Reading an antibody interface on a DUF371 protein

A phenylalanine stood out on one loop of the target, a DUF371 domain-containing protein, its aromatic ring following directly after a pair of aspartates. The site thus offered a hydrophobic surface right beside negative charge. The binder was an antibody Fv, made of heavy chain (HC) and light chain (LC) variable domains.

Target sequence: MTLEEVVHAQGHENVTGEHASTLEVTSDDFLTPAGDCILAIEADRVPADFDEEFVAACQDANATITATIEAGDHTVTVTGTGHPDLSFENDRSHVLRTSDYVDDRTVMVHADAAAGDVDRDLVDALAAGSDATLTLAVEPSSE

Starting design: VH: QVQLVQSGAEVKKPGASVKVSCKAFGYTSTNRNYHWVRQAPGQGLEWVGWINLSNGVTNYAQKFQGRVTMTRDTSISTAYMELSRLRSDDTAVYYCARKDDIDQENIIWGQGTMVTVSS VL: DIQMTQSPSSVSASVGDRVTIACRASESIDFYLNWYQQRPGKAPQLLIYAASELASGVPSRFSGSGSGTDFTLTINSLQPEDFATYYCQQKFKRTRTFGGGTKLEIK

A model of the two together, with the target as the first chain:
């Protein structure tokens, strides 16, 4: 019933995880200090790569979306919802938003955490350059 | 420190294929893109494509679509580039490159592999 | 693929001079632009990423500027080791594209 997409990425020495309203995983191969929402870079897959069935399930405001981020021995789960306007057409980044704002990078709205809320032990592992995995899971709305 | 060691020089005839290897030594993350860049004698740099070592996803420059195939063997930390239907203007040094694991604002280059295509 | 045009193709200068090299993209690449230095017989080395950020160990006499389609590499007070060929590269798309290069020669 749950559909999943897995993204492999990397930490970076400039990961700070301080942004108050968003959390991002990007396919960019660099990170500047200004990018305080970005937890991982060099993502091997982007929203445009996701399977049509997964995308369709996310395009529903009643769907539950869970993002699981793993680095080293640490795991964080962020939960939010889908939205009919989630396009999954962006070819660069995945963005979790605590708001209901949607652009082509957005893969989750009403997220229960932003980058600034993530456990600092996970952020420290990412800042040390650890391998990272983002797993996006969607439970389609039903009954 | 990561080092990239490429296979040795090749001499090929037009119409043949060549496969160049790029082996990583030292501490390496497998979730890195390995880029292939070529340079004909006296000419500029030309991006050929990249392969992600961990999952095998590739992206090729339009010019090489249909003639280039990139593969990898994660068990030996090696990326490969195969170029088919060679012609004389494929004569070049072929470099592999990837990001440094330690200094992530740095790029590590292989030593280059000279491929000569002549009849 | 995005086309990258560098100018000039070559420039002659003296130690101590200020040199500016231009790079133009065929469509907006935002700030996704690298600069590389290549000395004769060597592999390229990264100088600048994200249009203006110096790579590790790069002297402050190098600077980059621009966004969108027009970008500039500036070298203040040339040193003997700066005589090389310089390339821009866009990273906006998954497919990368190099500029044609600018050869910096000693006058």
């Amino acid at each position: 019933m749950t559909l999943e997409e897995v993204v492999h990425a990397q930490g970076h020495e400039n990961v700070t995880g301080e942004h108050a309203s968003t959390l991002e995983v990007t396919s960019d191969d660099f990170l500047t200090p200004a990018g305080d929402c970005i937890l991982a870079i060099e993502a091997d897959r982007v929203p445009a790569d996701f399977d049509e069935e997964f995308v369709a399930a996310c395009q529903d405001a009643n769907a539950t979306i869970t993002a699981t981020i793993e680095a080293g021995d640490h795991t964080v789960t962020v939960t939010g919802t889908g939205h009919p306007d989630l396009s999954f057409e962006n070819d660069r980044s995945h963005v979790l938003r605590t708001s209901d704002y949607v652009d082509d990078r957005t893969v989750m709205v009403h997220a229960d955490a932003a980058a600034g809320d993530v456990d600092r032990d996970l952020v420290d592992a990412l800042a040390a350059g650890s391998d990272a995995t983002l797993t996006l899971a969607v439970e389609p709305s039903s009954e | 420190q990561v080092q990239l060691v490429q296979s040795g020089a090749e001499v090929k005839k037009p119409g043949a294929s060549v496969k160049v290897s790029c082996k990583a030594f030292g501490y390496t993350s497998t979730n890195r893109n390995y880029h292939w860049v070529r340079q004909a004698p006296g000419q500029g740099l030309e991006w050929v494509g990249w392969i992600n070592l961990s999952n095998g996803v590739t992206n090729y420059a339009q010019k090489f679509q249909g003639r280039v195939t990139m593969t990898r063997d994660t068990s030996i930390s090696t990326a490969y580039m195969e170029l088919s239907r060679l012609r004389s203007d494929d004569t070049a040094v072929y470099y592999c490159a990837r990001k440094d694991d330690i200094d992530q604002e740095n790029i590590i280059w292989g030593q280059g592999t000279m491929v000569t295509v002549s009849s | 693929d995005i086309q990258m045009t560098q100018s000039p193709s070559s420039v002659s200068a003296s130690v101590g001079d200020r040199v500016t090299i231009a790079c133009r993209a065929s469509e907006s690449i935002d700030f996704y632009l690298n600069w590389y230095q290549q000395r004769p017989g060597k592999a390229p080395q990264l100088l600048i990423y994200a249009a203006s950020e110096l790579a590790s160990g790069v002297p402050s006499r190098f600077s980059g500027s621009g966004s969108g389609t027009d970008f500039t590499l500036t070298i203040n007070s040339l040193q003997p080791e700066d005589f090389a060929t310089y390339y821009c590269q866009q990273k906006f798309k998954r497919t990368r594209t190099f500029g044609g290069g600018t050869k910096l020669e000693i006058k």

Every structure and binding outcome here was predicted by computation, not measured. Binder residues carry the prefix HC or LC, and unprefixed residues belong to the target. Numbering is sequential along each chain and follows no antibody scheme.

In the starting model, the LC surrounded that phenylalanine, Phe30, and formed salt bridges with Asp29 and Asp49. The HC met the stretch from His8 to Glu13, along with Glu42 and Asp44. Each round made one or more changes to the best design so far, called the working design.

Round 1. Benchmarked against the starting design, the HC R32H variant ranked lower for predicted binding. HC Arg32, in CDR-H1, had hydrogen-bonded to Gln10 and formed a salt bridge with Glu42. Histidine is shorter and mostly uncharged, so it may have been unable to supply the same polar contacts, but the variant could not be placed reliably enough to tell. The arginine was kept.

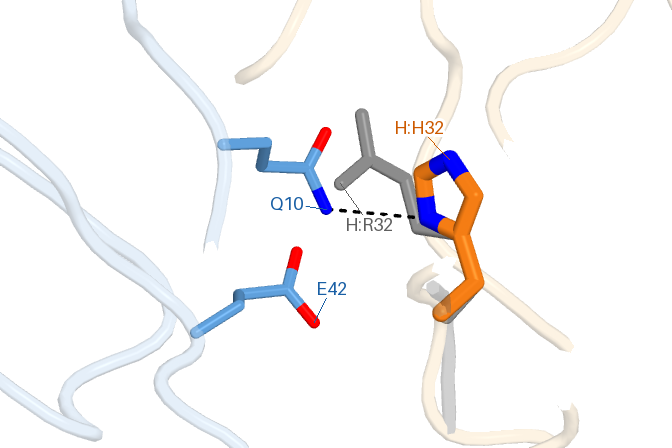
HC R32H beside target Gln10 and Glu42, with the old side chain in gray, the new one in orange and the target's residues in blue. In every panel, a dashed line is a polar contact in that particular model; the description keeps to bonds found in a majority of the models.

Round 2. It would seem that HC K99R left predicted affinity for the target much higher. In CDR-H3, HC Lys99 had paired with Glu42 and hydrogen-bonded to the backbone of Asp29. Arginine kept the salt bridge and bonded to Gln10 instead. Around it, HC Asn33 gained a hydrogen bond to Glu42 and HC Gln104 engaged Glu13, while HC Arg32 lost its bridge to Glu42. The broad guanidinium group can donate hydrogen bonds in several directions, which probably suited this polar cluster better than lysine's single amine. This variant became the working design.

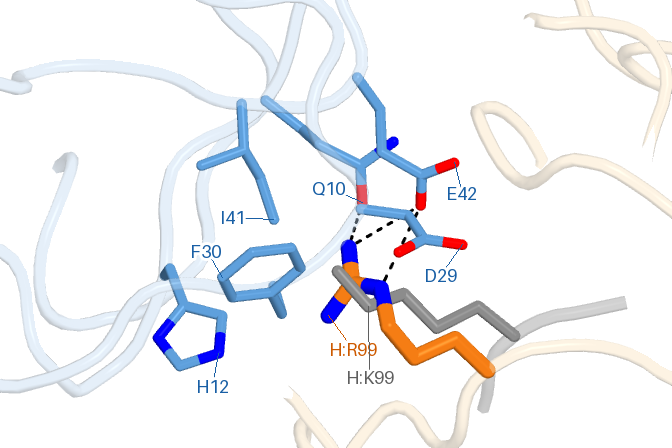
HC K99R among target Gln10, His12, Asp29, Phe30, Ile41 and Glu42.

Round 3. When HC E105N was introduced, the modelled complex was tighter. Like the glutamate before it, this CDR-H3 asparagine hydrogen-bonded to His12 and the Leu31 backbone and lay against Phe30, although it no longer pressed on His12. HC Arg99 settled against Asp29 and Glu42, and the backbone of HC Gln104 gained a bond to His12. A likely reading is that the neutral amide preserved the hydrogen bonds while removing a negative charge from an acidic neighborhood. The change was carried forward.

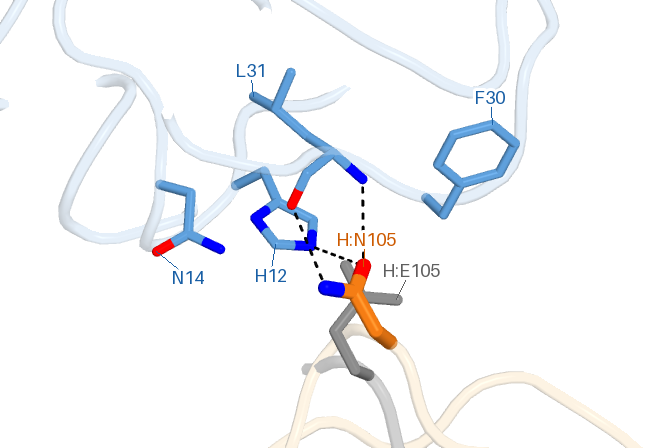
HC E105N with target His12, Asn14, Phe30 and Leu31.

Round 4. Set against the working design, the HC S29R variant ranked about equally for predicted binding. HC Ser29, in CDR-H1, had only grazed Asp131. The longer arginine reached the backbones of Ala128 and Gly129, while HC Arg99 lost its close packing with Glu42. The new hydrogen bonds may have been offset by that loss, or by the cost of holding a flexible side chain still. Serine stayed.

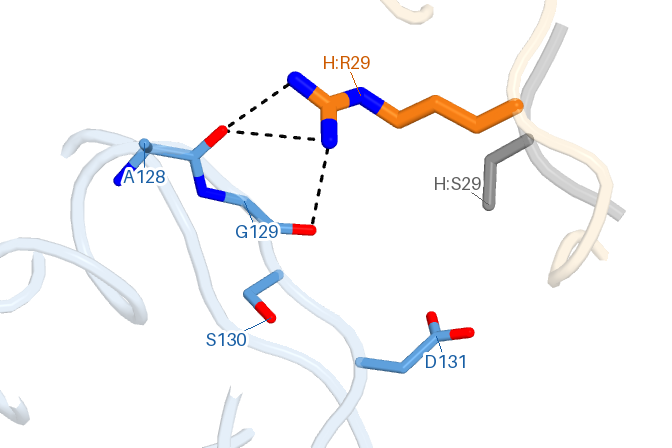
HC S29R near target Ala128, Gly129, Ser130 and Asp131.

Round 5. Together, HC R99N, LC Y32G and LC R94M appeared to leave computed affinity far lower. HC Arg99 had engaged Gln10, Asp29 and Glu42. LC Tyr32, in CDR-L1, had bonded to Asp28 and rested against Phe30 and Arg92, and LC Arg94, in CDR-L3, had paired with Asp49. No dependable structure emerged for the variant. Stripping away positive charges and an aromatic ring plausibly spoiled the match to the site, but the blame could not be divided among the changes. None was kept.

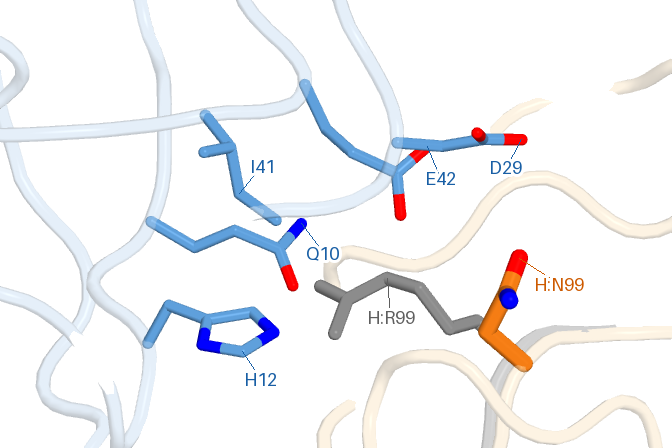
HC R99N, with the variant laid onto the earlier design's pose, among target Gln10, His12, Asp29, Ile41 and Glu42.

Round 6. When HC N31D was introduced, the predicted complex was weaker. This CDR-H1 position bonded to Gln10 through its backbone both before and after. The aspartate also lay against Gln10 and Asp131, which brought two carboxylates close together. Their repulsion probably outweighed the added contacts, including a hydrogen bond from HC Ser29 to Asp131. The change was dropped.

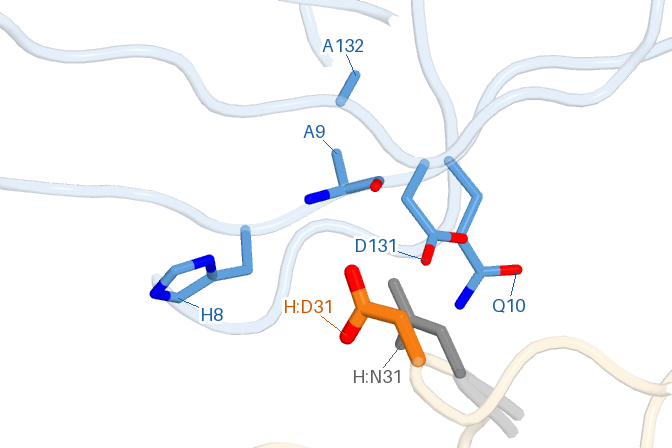
HC N31D with target His8, Ala9, Gln10, Asp131 and Ala132.

Round 7. Benchmarked against the working design, HC N31L ranked about level for computed binding. Leucine lost the backbone bond to Gln10 and merely brushed that residue, while HC Arg99 gained contact with Ile41. Read alongside the previous round, this suggested that the position could do without its amide more easily than it could accept a negative charge. Asparagine was retained.

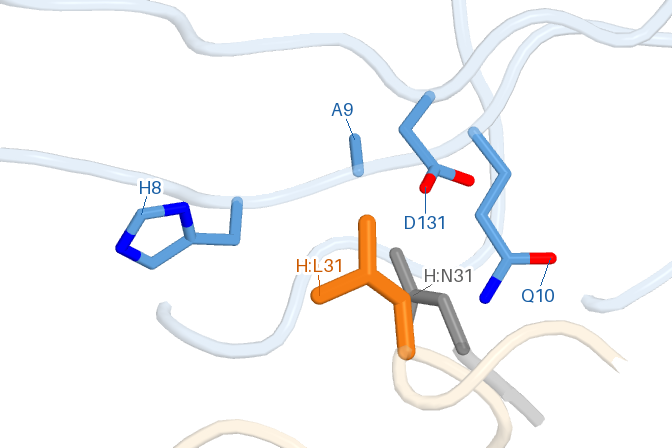
HC N31L with target His8, Ala9, Gln10 and Asp131.

Round 8. It would seem that HC N55S, HC D100G and LC K91I jointly left predicted affinity higher. In CDR-H2, HC Asn55 had scarcely reached Asp44, whereas serine hydrogen-bonded to it and touched His8. HC Trp50 and HC Asn52 also closed in on Asp44. HC position 100, in CDR-H3, made no lasting target contact as either residue. In CDR-L3, LC Ile91 traded the lysine's salt bridge with Asp29 for hydrophobic contact with Phe30, and LC Tyr32 lost its bond to Asp28. A closer CDR-H2 fit, less negative charge or better cover for the ring could each have helped, but none was tested alone. All three changes entered the working design.

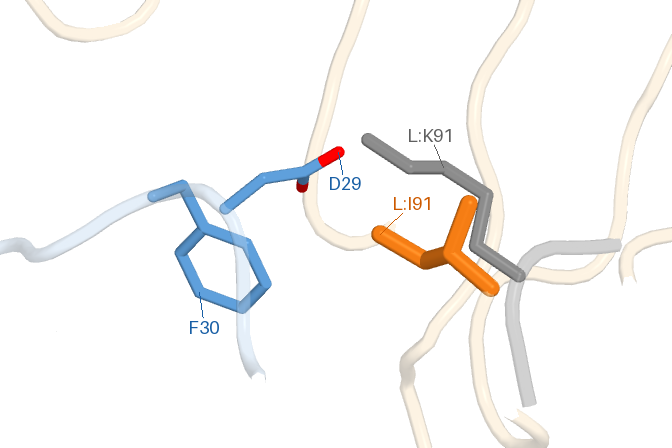
LC K91I beside target Asp29 and Phe30.

Round 9. With HC N105M in place, the modelled complex was much weaker. Methionine lay against His12 and Phe30 but lacked the asparagine's hydrogen bonds to His12 and the Leu31 backbone. Next door, the backbone of HC Gln104 lost its bonds to His12 and Glu13. The polar side chain had apparently helped to seat this part of CDR-H3 in a way that nonpolar contact could not. The working design kept asparagine.

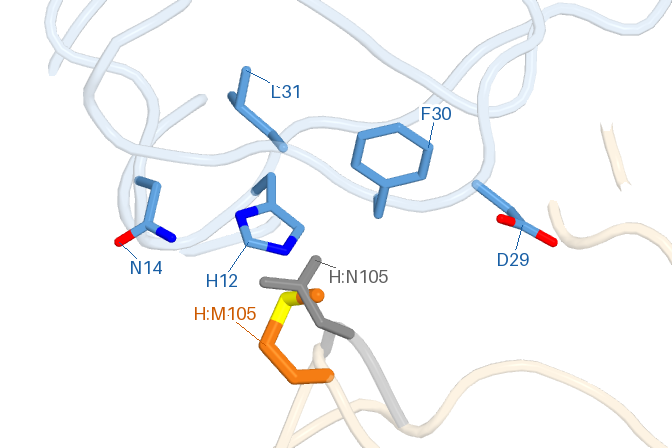
HC N105M among target His12, Asn14, Asp29, Phe30 and Leu31.

Round 10. Compared with the working design, the LC F31L variant ranked about equally for predicted binding. LC Phe31, in CDR-L1, had leaned on the target's Phe30, and leucine made only glancing contact. That interaction seemed dispensable, perhaps because other binder residues still covered the ring. The change was not adopted.

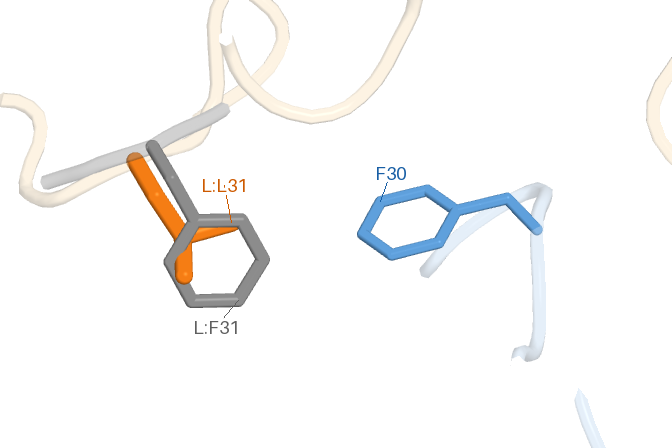
LC F31L beside target Phe30.

Round 11. The combination of HC S29T, HC R32K and LC I91V seemed to leave computed affinity roughly where it was. HC Thr29 bonded to Gln10 where serine had bonded to Asp131, and HC Lys32 preserved the arginine's bond to Gln10. HC Thr30 and HC Asn31 gained bonds to Asp131, although HC Asn31 lost its backbone bond to Gln10. The shorter LC Val91 no longer made steady contact with Phe30. These conservative changes may each have mattered little, or their effects may have cancelled. None was carried forward.

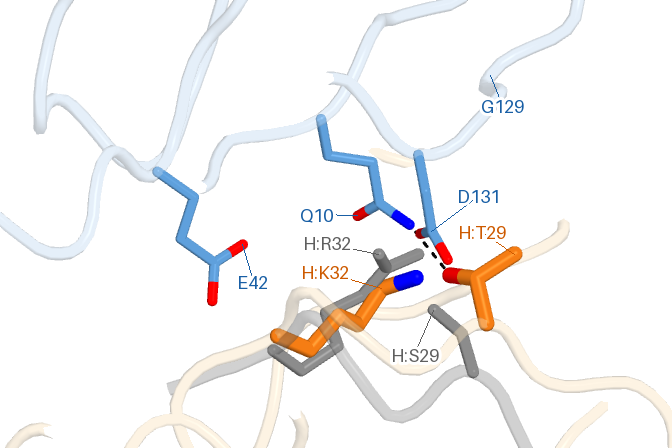
HC S29T and HC R32K with target Gln10, Glu42, Gly129 and Asp131.

Round 12. When HC N31D, HC S55N and HC N105E were introduced, the predicted complex was far weaker. HC Asp31 again sat near the like charge of Asp131. HC Asn55 bonded to Asp44 but lost the serine's contact with His8, and HC Glu105 kept the hydrogen bonds to His12 and Leu31. Both acidic residues had already fared worse than asparagine in single comparisons, so added negative charge was a likely contributor, though no one change could be held responsible. The variant was set aside.

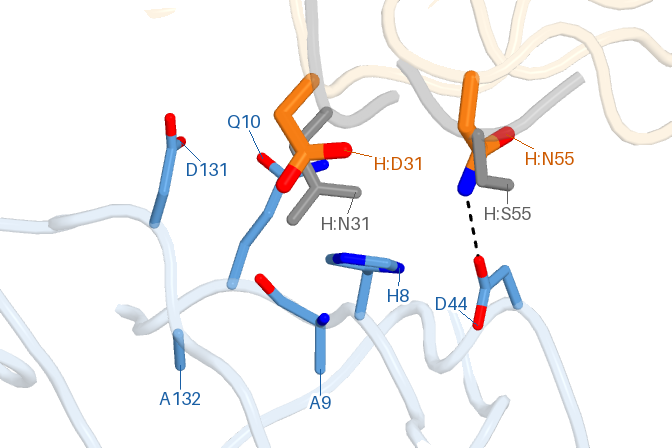
HC N31D and HC S55N with target His8, Ala9, Gln10, Asp44, Asp131 and Ala132.

Round 13. Benchmarked against the working design, the HC R99P variant ranked far lower for predicted binding. Arginine had lain along Asp29, Ile41 and Glu42, forming a salt bridge with the last. Proline only touched Glu42, and backbone bonds from HC Asn31 and HC Gln104 to the target disappeared. Proline has no charge and restricts the backbone, so it may have both removed an anchor and distorted the loop. Arginine stayed.

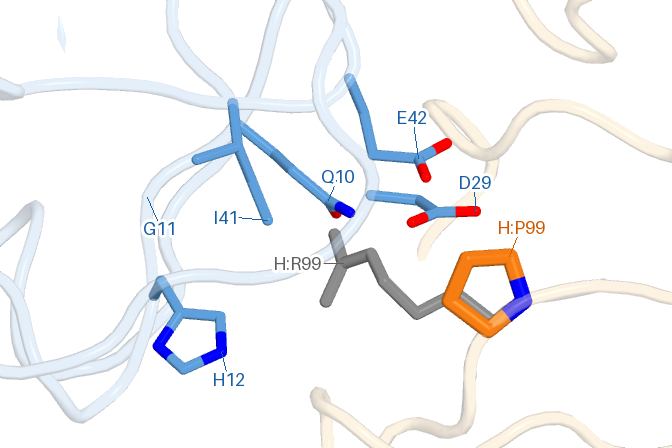
HC R99P among target Gln10, Gly11, His12, Asp29, Ile41 and Glu42.

Round 14. It would seem that LC A50K left expected affinity about where it was. In CDR-L2, lysine kept the alanine's contact with Phe30 and added a hydrogen bond to Thr32. LC Tyr32 regained its bond to Asp28, while LC Phe31 came away from Phe30. The new bonds may have done little more than replace bonds to water. Alanine was retained.

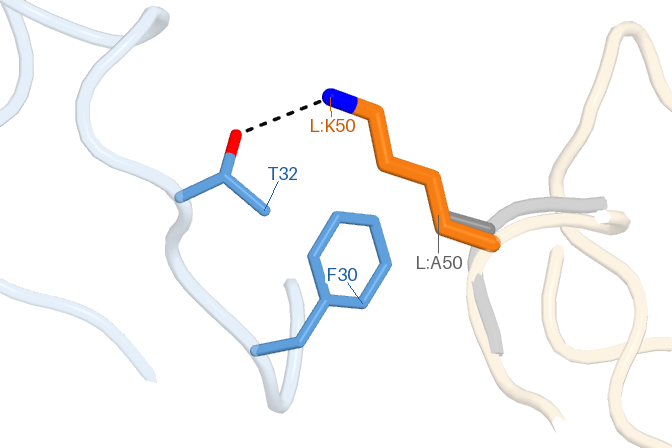
LC A50K beside target Phe30 and Thr32.

Round 15. Once HC N105W was introduced, the modelled complex was much weaker. Tryptophan rested on His12 and bonded to Glu13, but gave up the asparagine's hydrogen bonds to His12 and Leu31 and its contact with Phe30. As with methionine, the backbone of HC Gln104 lost its hold on His12 and Glu13. The bulky ring probably unseated the loop, and new salt bridges elsewhere did not compensate. The change was dropped.

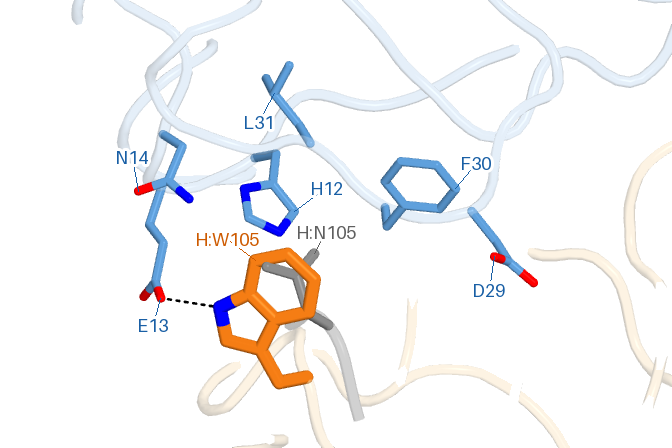
HC N105W among target His12, Glu13, Asn14, Asp29, Phe30 and Leu31.

The best design overall was the one from round 8, carrying HC N55S, HC K99R, HC D100G, HC E105N and LC K91I. It ranked far above the start for predicted binding, and its interface was modelled with confidence.

Final design: VH: QVQLVQSGAEVKKPGASVKVSCKAFGYTSTNRNYHWVRQAPGQGLEWVGWINLSSGVTNYAQKFQGRVTMTRDTSISTAYMELSRLRSDDTAVYYCARRGDIDQNNIIWGQGTMVTVSS VL: DIQMTQSPSSVSASVGDRVTIACRASESIDFYLNWYQQRPGKAPQLLIYAASELASGVPSRFSGSGSGTDFTLTINSLQPEDFATYYCQQIFKRTRTFGGGTKLEIK

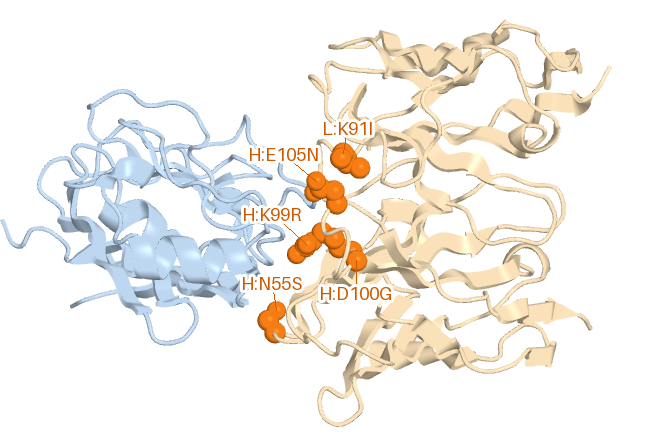
The whole final complex, with the target in pale blue, the binder in pale orange and the side chains that differ from the start as orange spheres.

For this target, the predictions pointed most clearly to CDR-H3. They favored arginine at HC position 99, paired with Glu42, and a small neutral amide at HC position 105, bonded to His12 and the Leu31 backbone. At HC position 32 they favored a long, basic side chain able to reach Gln10. Serine at HC position 55 facing Asp44, glycine at HC position 100 and isoleucine at LC position 91 against Phe30 were supported only as a set. The final model also placed LC Tyr32 on Phe30, LC Arg94 with Asp49 and Asp91, and LC Arg96 with Asp29, though none of these was tested alone.

The predictions disfavored acidic residues at HC positions 31 and 105, large hydrophobic ones at HC position 105, histidine at HC position 32 and proline at HC position 99. Extra reach at HC position 29 or LC position 50 brought no clear gain. Overall, they favored a binder that covered Phe30 with aromatic and aliphatic groups and met the surrounding acids with positive or neutral polar side chains.